The target is a putative transcriptional regulator from Alphaproteobacteria.

Target sequence: MQFSPDVLNEKCGSRAVLSHVTSRWGALVLIALMDGTLRFSALRRRVGGVSERMLTQSLRLLEDDGLIERIAHQVVPPHVDYRLTPIGTDVARNVLALARCIESNLDTITRFQNARASA

Starting minibinder: SDSDDERRRRKMAIYDRVFDRAERRFEARLRRDGPSDELDDLFDLMIGALNALYDIINGDPRAAEIFRVYARYAGDFQDDLVAAYRAVT

This is the structural model for those sequences.
Amino acid sequence: MQFSPDVLNEKCGSRAVLSHVTSRWGALVLIALMDGTLRFSALRRRVGGVSERMLTQSLRLLEDDGLIERIAHQVVPPHVDYRLTPIGTDVARNVLALARCIESNLDTITRFQNARASA
Amino acid sequence: SDSDDERRRRKMAIYDRVFDRAERRFEARLRRDGPSDELDDLFDLMIGALNALYDIINGDPRAAEIFRVYARYAGDFQDDLVAAYRAVT
Repeated sequence: MQFSPDVLNEKCGSRAVLSHVTSRWGALVLIALMDGTLRFSALRRRVGGVSERMLTQSLRLLEDDGLIERIAHQVVPPHVDYRLTPIGTDVARNVLALARCIESNLDTITRFQNARASA
Repeated sequence: SDSDDERRRRKMAIYDRVFDRAERRFEARLRRDGPSDELDDLFDLMIGALNALYDIINGDPRAAEIFRVYARYAGDFQDDLVAAYRAVT
């Protein structure tokens, strides 16, 4: 690349999307939806530790980015489902790969953290 | 326009208050009764109505029917939801 990468440019639109995707709740929502369509309550349980407000905000940002789809069913009783879009699936695969990379190195990471805490 | 933006902000403040109250009430009920499929269903109905209310405020007129359907089944949350709907419409 002859110039700085676009995501490193503060005016690049991809930075906003990246911040949504790499946020604590955004990343976890994308990973949780890789197994299929989920209701809000199921997402809340899978993500763990998220408040209703934070989950709603994260879902709205990801929906606005076109990474997830909200399906409001008008059945009796009604319910709302969330699923990845095709673009969202591509993004979620890369987020999962990042999470797996961290997990596979966790012993090494922990050893570094413990050594610094003992120094 | 500035006056349209001010009206939307007031309506969003109403939405934020009803959301916060619904969240507190649901969490209190979850502590009292413990988790169950029935509470998950009620919670999803409450959230569905709140999402529809947000959409109404932000200019989706089709969300009014969605709101009415979800709020009707939202049990103890219905009165707060309906009051908020009346305040923003």

None of these binders has been made or tested, so every structure and binding effect here is a prediction.

Step 1 is the binder mutation F19H, in helix 1, where the phenylalanine rests against the target's E52, R53 and T56. Predicted binding is about the same, and the starting design remains the baseline. Histidine keeps those contacts and adds a hydrogen bond to E52, so either ring seems to serve here.

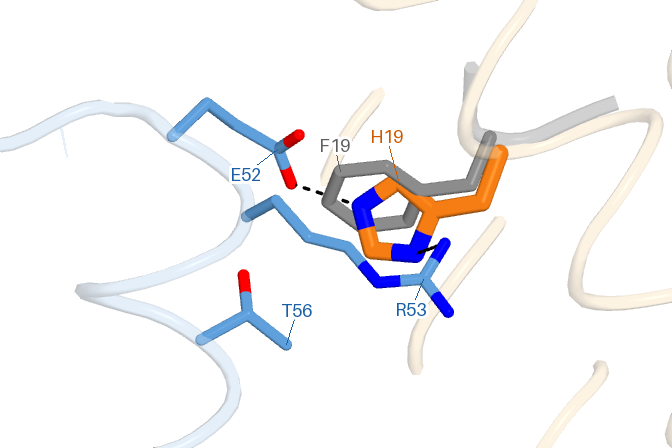
F19H, with the old side chain in gray, the new one in orange and target residues E52, R53 and T56 in blue. Throughout, dashed lines are the polar contacts of just the one model drawn; only those that persist from model to model count as bonds in the text.

Step 2 tries D44R in helix 2. The aspartate forms a salt bridge with the target's R39 and hydrogen bonds with both the backbone and side chain of its S41. Predicted affinity is far lower, so the baseline stays. No reliable bound arrangement emerges, probably because arginine cannot accept those hydrogen bonds and brings positive charge up to R39.

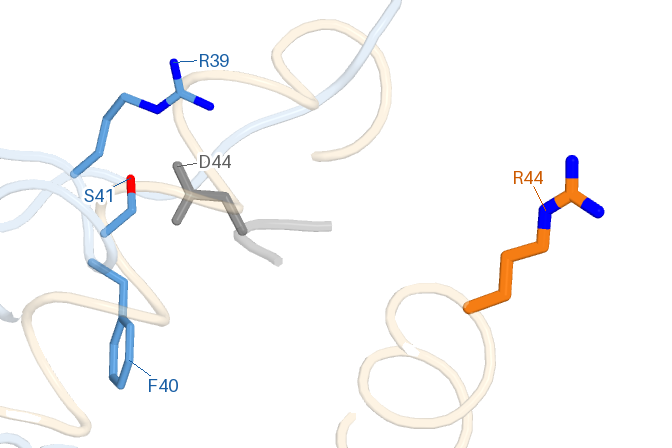
D44R, overlaid on the baseline's pose beside target residues R39, F40 and S41.

Step 3 pairs E27R in helix 1 with Y54L in helix 2. The glutamate makes a salt bridge with target R44, and the tyrosine lies against target R60. The modelled interface deteriorates sharply, and neither mutation is kept. The binder's placement becomes uncertain. Repulsion from R44 is a plausible cause, but its effect cannot be separated from the loss of the tyrosine.

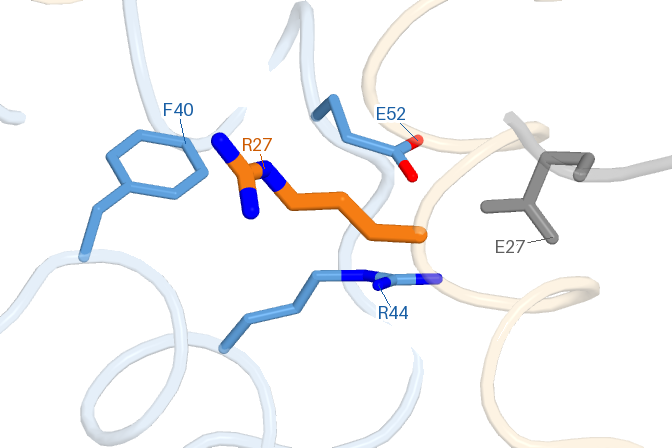
E27R, overlaid on the baseline's pose near target residues F40, R44 and E52.

In step 4, D40Y replaces a helix 2 aspartate that touches the target's S41 and pairs with its R45. This variant is expected to be a much weaker binder and is set aside. It has no dependable docked position, which could reflect either the missing charge or the bulky ring.

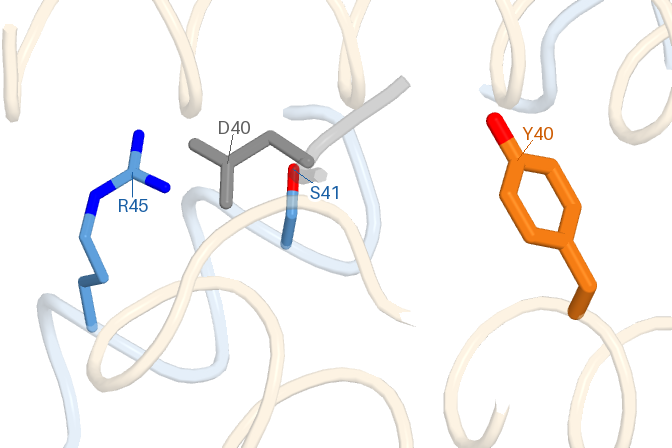
D40Y, superimposed on the baseline's pose with target residues S41 and R45.

Step 5 makes D40L, changing the same partner of target S41 and R45. Predicted binding is far weaker, and the aspartate stays. Again the complex is poorly defined. Since the smaller leucine also fares badly, the lost salt bridge is the likelier common cause.

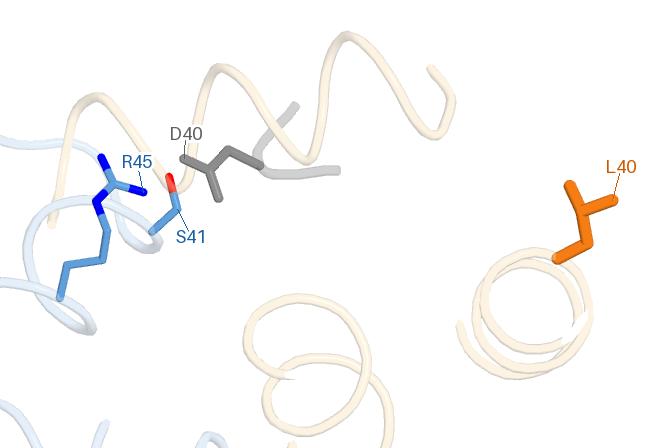
D40L, superimposed on the baseline's pose with target residues S41 and R45.

Step 6 combines D44I with V69M. The aspartate bonds to the target's R39 and S41, while the valine, in helix 3, touches its P78. The modelled interaction gets much weaker, leaving the baseline unchanged. No convincing binding mode appears. Isoleucine cannot reproduce the aspartate's polar bonds, which may be explanation enough, though methionine could contribute.

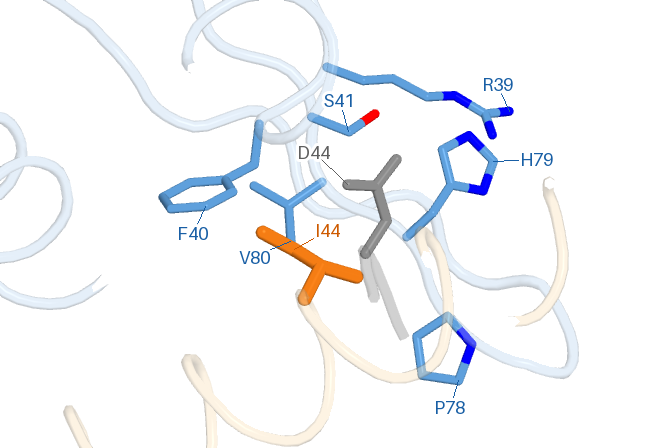
D44I among target residues R39, F40, S41, P78, H79 and V80.

Step 7, Y70F, removes a hydroxyl from helix 3. The tyrosine sits against target P78, H79 and V80 and hydrogen bonds to the H79 backbone. Predicted affinity is much higher, and this becomes the baseline. Phenylalanine gives up the hydrogen bond but keeps the packing and also reaches target A72. Elsewhere, binder F26 and N51 gain contacts while F43 loses some. This largely nonpolar patch may fit a plain ring better than one carrying a hydroxyl.

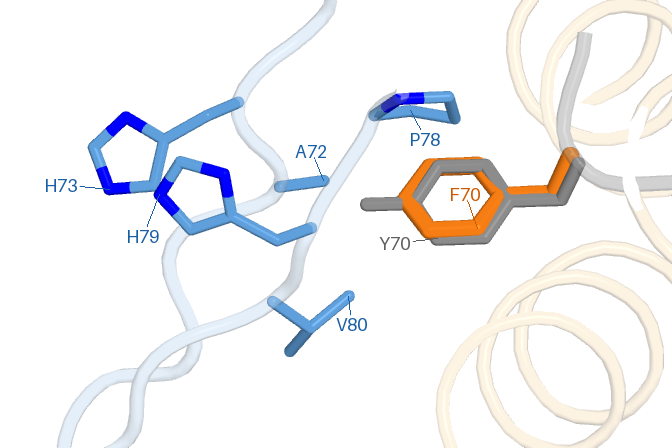
Y70F with target residues A72, H73, P78, H79 and V80.

Step 8 brings together D16I and Y54A. The helix 1 aspartate holds target R53 through a salt bridge and a backbone hydrogen bond, and the tyrosine leans on target R60. Predicted binding is much weaker, so both are dropped. The binder cannot be placed with confidence, perhaps because two target arginines lose side-chain partners at once.

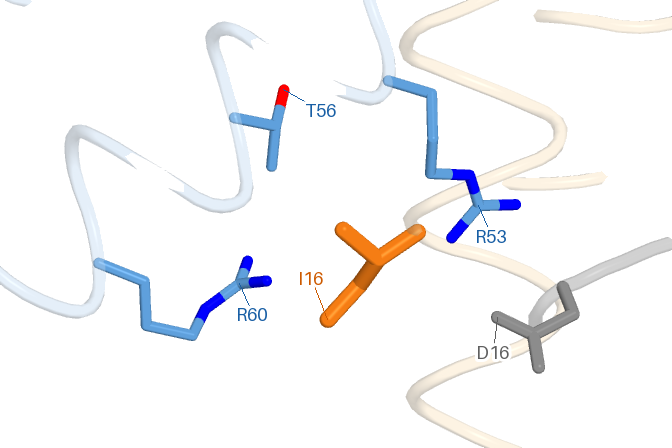
D16I, overlaid on the baseline's pose near target residues R53, T56 and R60.

Step 9 is D44Y. In the current baseline, this aspartate touches target S41 and hydrogen bonds to its backbone and side chain. The modelled interface deteriorates severely, and the baseline holds. There is no trustworthy complex to inspect, but a large ring is probably a poor substitute for a compact carboxylate.

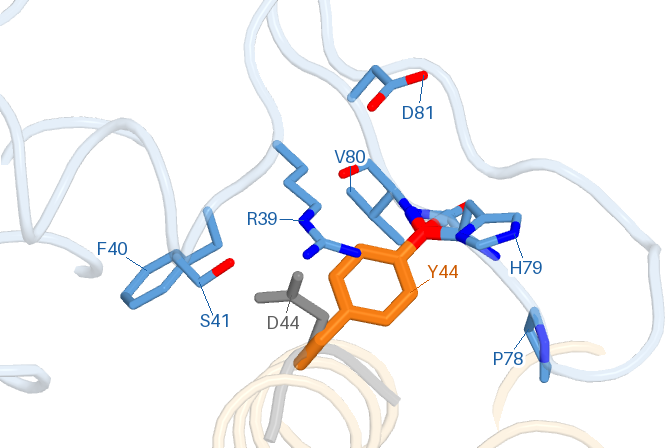
D44Y with target residues including R39, S41, P78 and H79.

Step 10 makes two mutations in helix 2, L45A and Y54D. The leucine contacts target P78, and the tyrosine contacts target R60. The modelled interaction gets stronger, and both carry forward. Alanine only grazes P78, while the new aspartate forms a salt bridge with R60. Binder D55 now pairs with that arginine too, as binder N51 loses its hydrogen bond to it. Better charge matching is a reasonable explanation, although neither mutation is tested alone.

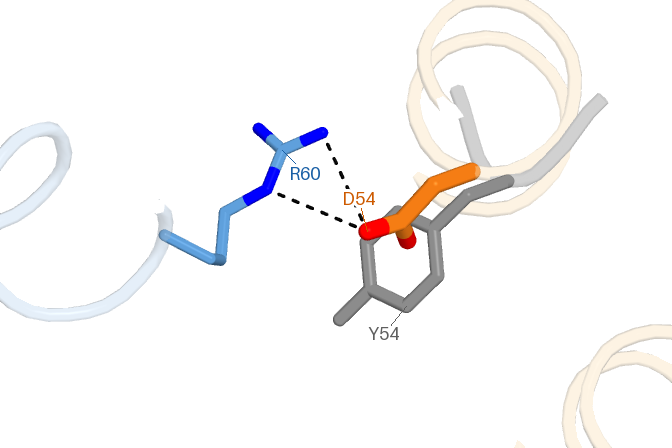
Y54D beside target residue R60.

Step 11 tries D16W with I66H. The aspartate is paired with target R53, and the isoleucine, in helix 3, just brushes target A72 and Q74. Predicted affinity is lower, so neither is adopted. Tryptophan lies against target R53 and Q57, and histidine finds no consistent partner. The added packing may not repay the lost salt bridge, though either mutation could be responsible.

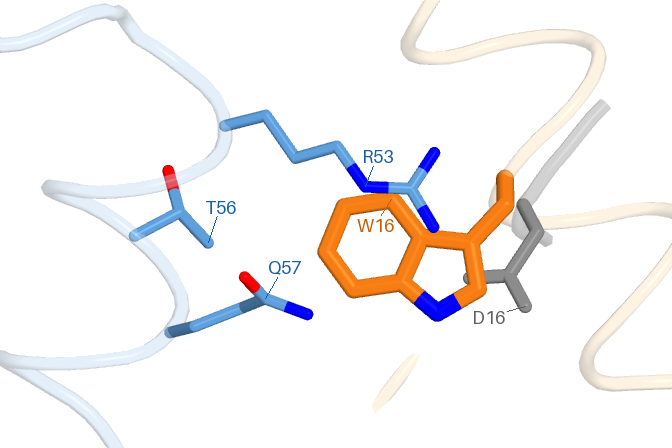
D16W with target residues R53, T56 and Q57.

In step 12, D41Y accompanies F70V. The helix 2 aspartate pairs with target R39 and touches P77, while the phenylalanine covers the target's A72, P78, H79 and V80. The result is expected to be a far weaker binder and is not kept. Tyrosine still touches R39 and P77 but makes no salt bridge, and valine scarcely reaches P78. Losing the charge pair and uncovering the patch probably both matter.

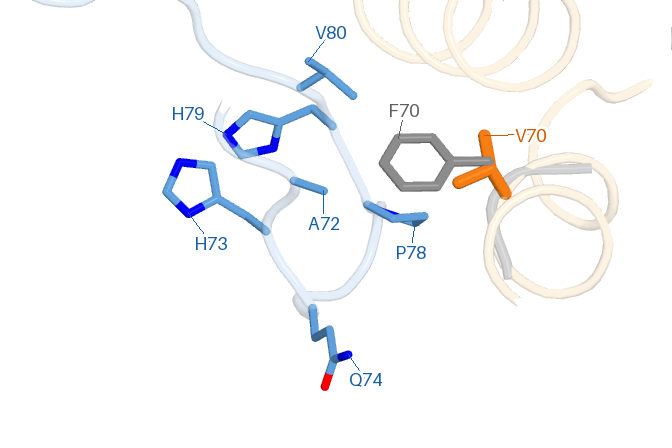
F70V with target residues A72, H73, Q74, P78, H79 and V80.

Step 13, I47V, shortens a helix 2 side chain that rests on target F40. Predicted binding is weaker, and isoleucine stays. Valine touches the same residue, so the contacts alone do not explain the difference. It may simply fill the space less well.

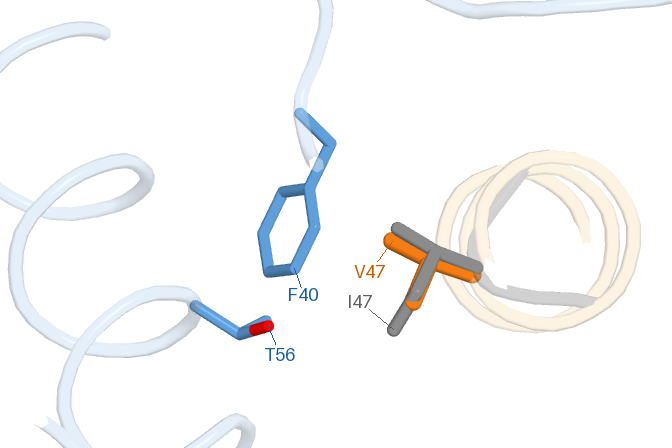
I47V beside target residues F40 and T56.

Step 14 is F43L, one helical turn away, where the binder's ring meets target F40 and E52. The modelled interface improves, giving a new baseline. Leucine keeps both contacts and adds target S41. Meanwhile, binder I66 settles against target A72, and binder F26 leaves target E52. The smaller hydrophobic side chain may let the helices seat more comfortably.

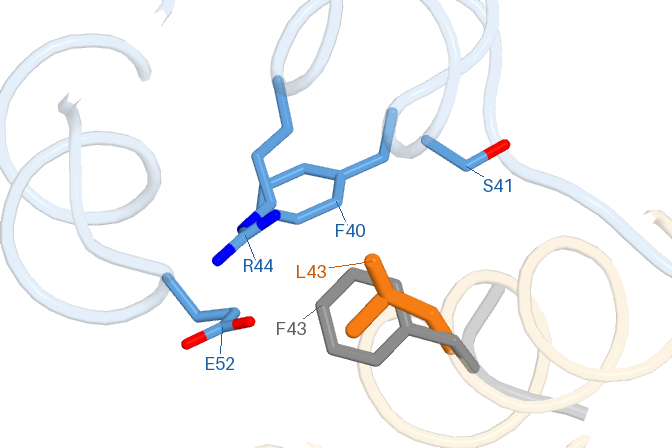
F43L with target residues F40, S41, R44 and E52.

Step 15 makes E23T in helix 1. The glutamate hydrogen bonds to the backbone of target E52 and R53, but also sits near E52's negative charge. Predicted affinity is essentially unchanged, and the baseline stands. Threonine retains only the packing against E52, so relief from repulsion may offset the lost bonds.

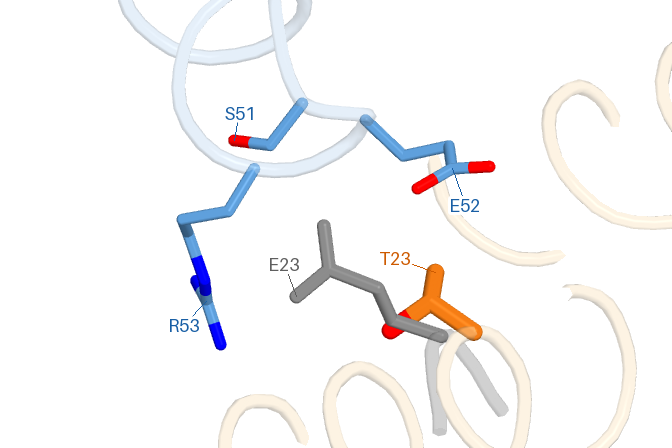
E23T with target residues S51, E52 and R53.

Step 16 couples D41E with I66N. The aspartate pairs with target R39 and touches P77, and the isoleucine meets target A72. The modelled interaction holds about level, and neither is carried forward. Glutamate keeps the P77 contact without the salt bridge, while asparagine hydrogen bonds to target Q74. These changes may cancel, or each may matter little.

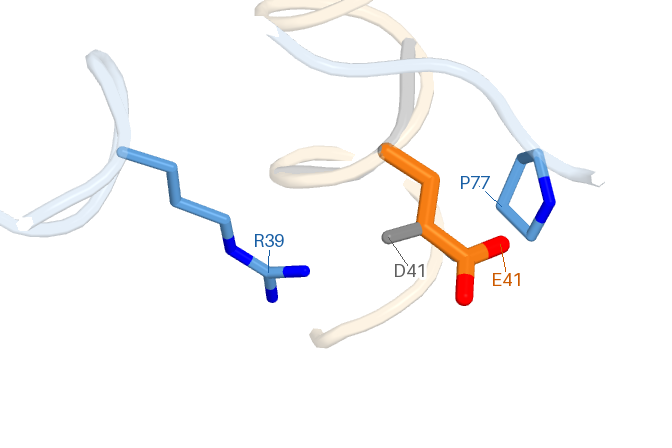
D41E beside target residues R39 and P77.

Step 17 introduces E27I and D44A. The glutamate pairs with target R44, and the aspartate bonds to target R39 and S41 while touching H79. Predicted binding is far weaker, so both acids remain. Isoleucine hardly meets target E52, alanine keeps only the H79 contact, and binder D16, D40 and I66 lose contacts too. Removing the polar bonds is the likely cause, in line with the other replacements of binder D44, though E27I may share the blame.

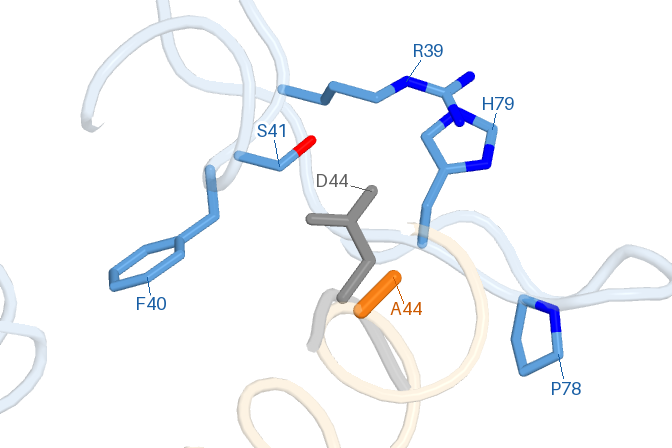
D44A with target residues R39, F40, S41, P78 and H79.

Step 18 tries V69T, at a helix 3 valine lying against target Q74 and P78. Predicted affinity stays about the same, and valine is retained. Threonine hydrogen bonds to Q74 but leaves P78, apparently an even trade.

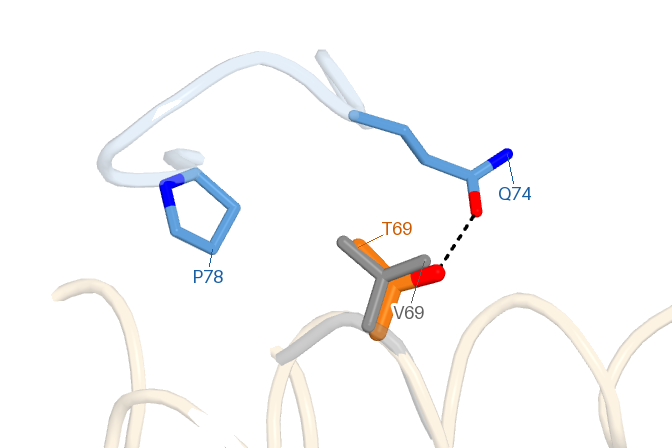
V69T beside target residues Q74 and P78.

The best design overall is the baseline from step 14, carrying F43L, L45A, Y54D and Y70F. Its predicted binding is far stronger than the starting design's, and its interface is modelled with confidence.

Final sequence: SDSDDERRRRKMAIYDRVFDRAERRFEARLRRDGPSDELDDLLDAMIGALNALDDIINGDPRAAEIFRVFARYAGDFQDDLVAAYRAVT

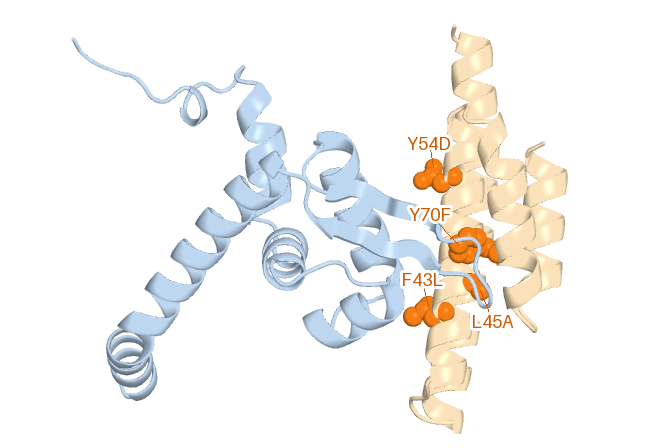
The whole final complex, with the target in pale blue, the binder in pale orange and side chains that differ from the start as orange spheres.

Against this target, the predictions favor a binder that meets exposed arginines with acidic side chains. The clearest cases are binder D40, facing target R45, and binder D44, bonding to target R39 and S41. Binder D16, E27 and D54, opposite target R53, R44 and R60 respectively, fit the same pattern, although their evidence comes from paired mutations.

Alongside these charges, the predictions favor hydrophobic side chains of suitable size: leucine at binder position 43 and isoleucine at 47 against target F40, and phenylalanine at binder position 70 across target A72, P78, H79 and V80. Binder positions 19, 23 and 69 tolerate the polar replacements tried. The changes to avoid are trading the anchoring aspartates for hydrophobic or positive residues and shrinking binder I47, or probably F70, to valine.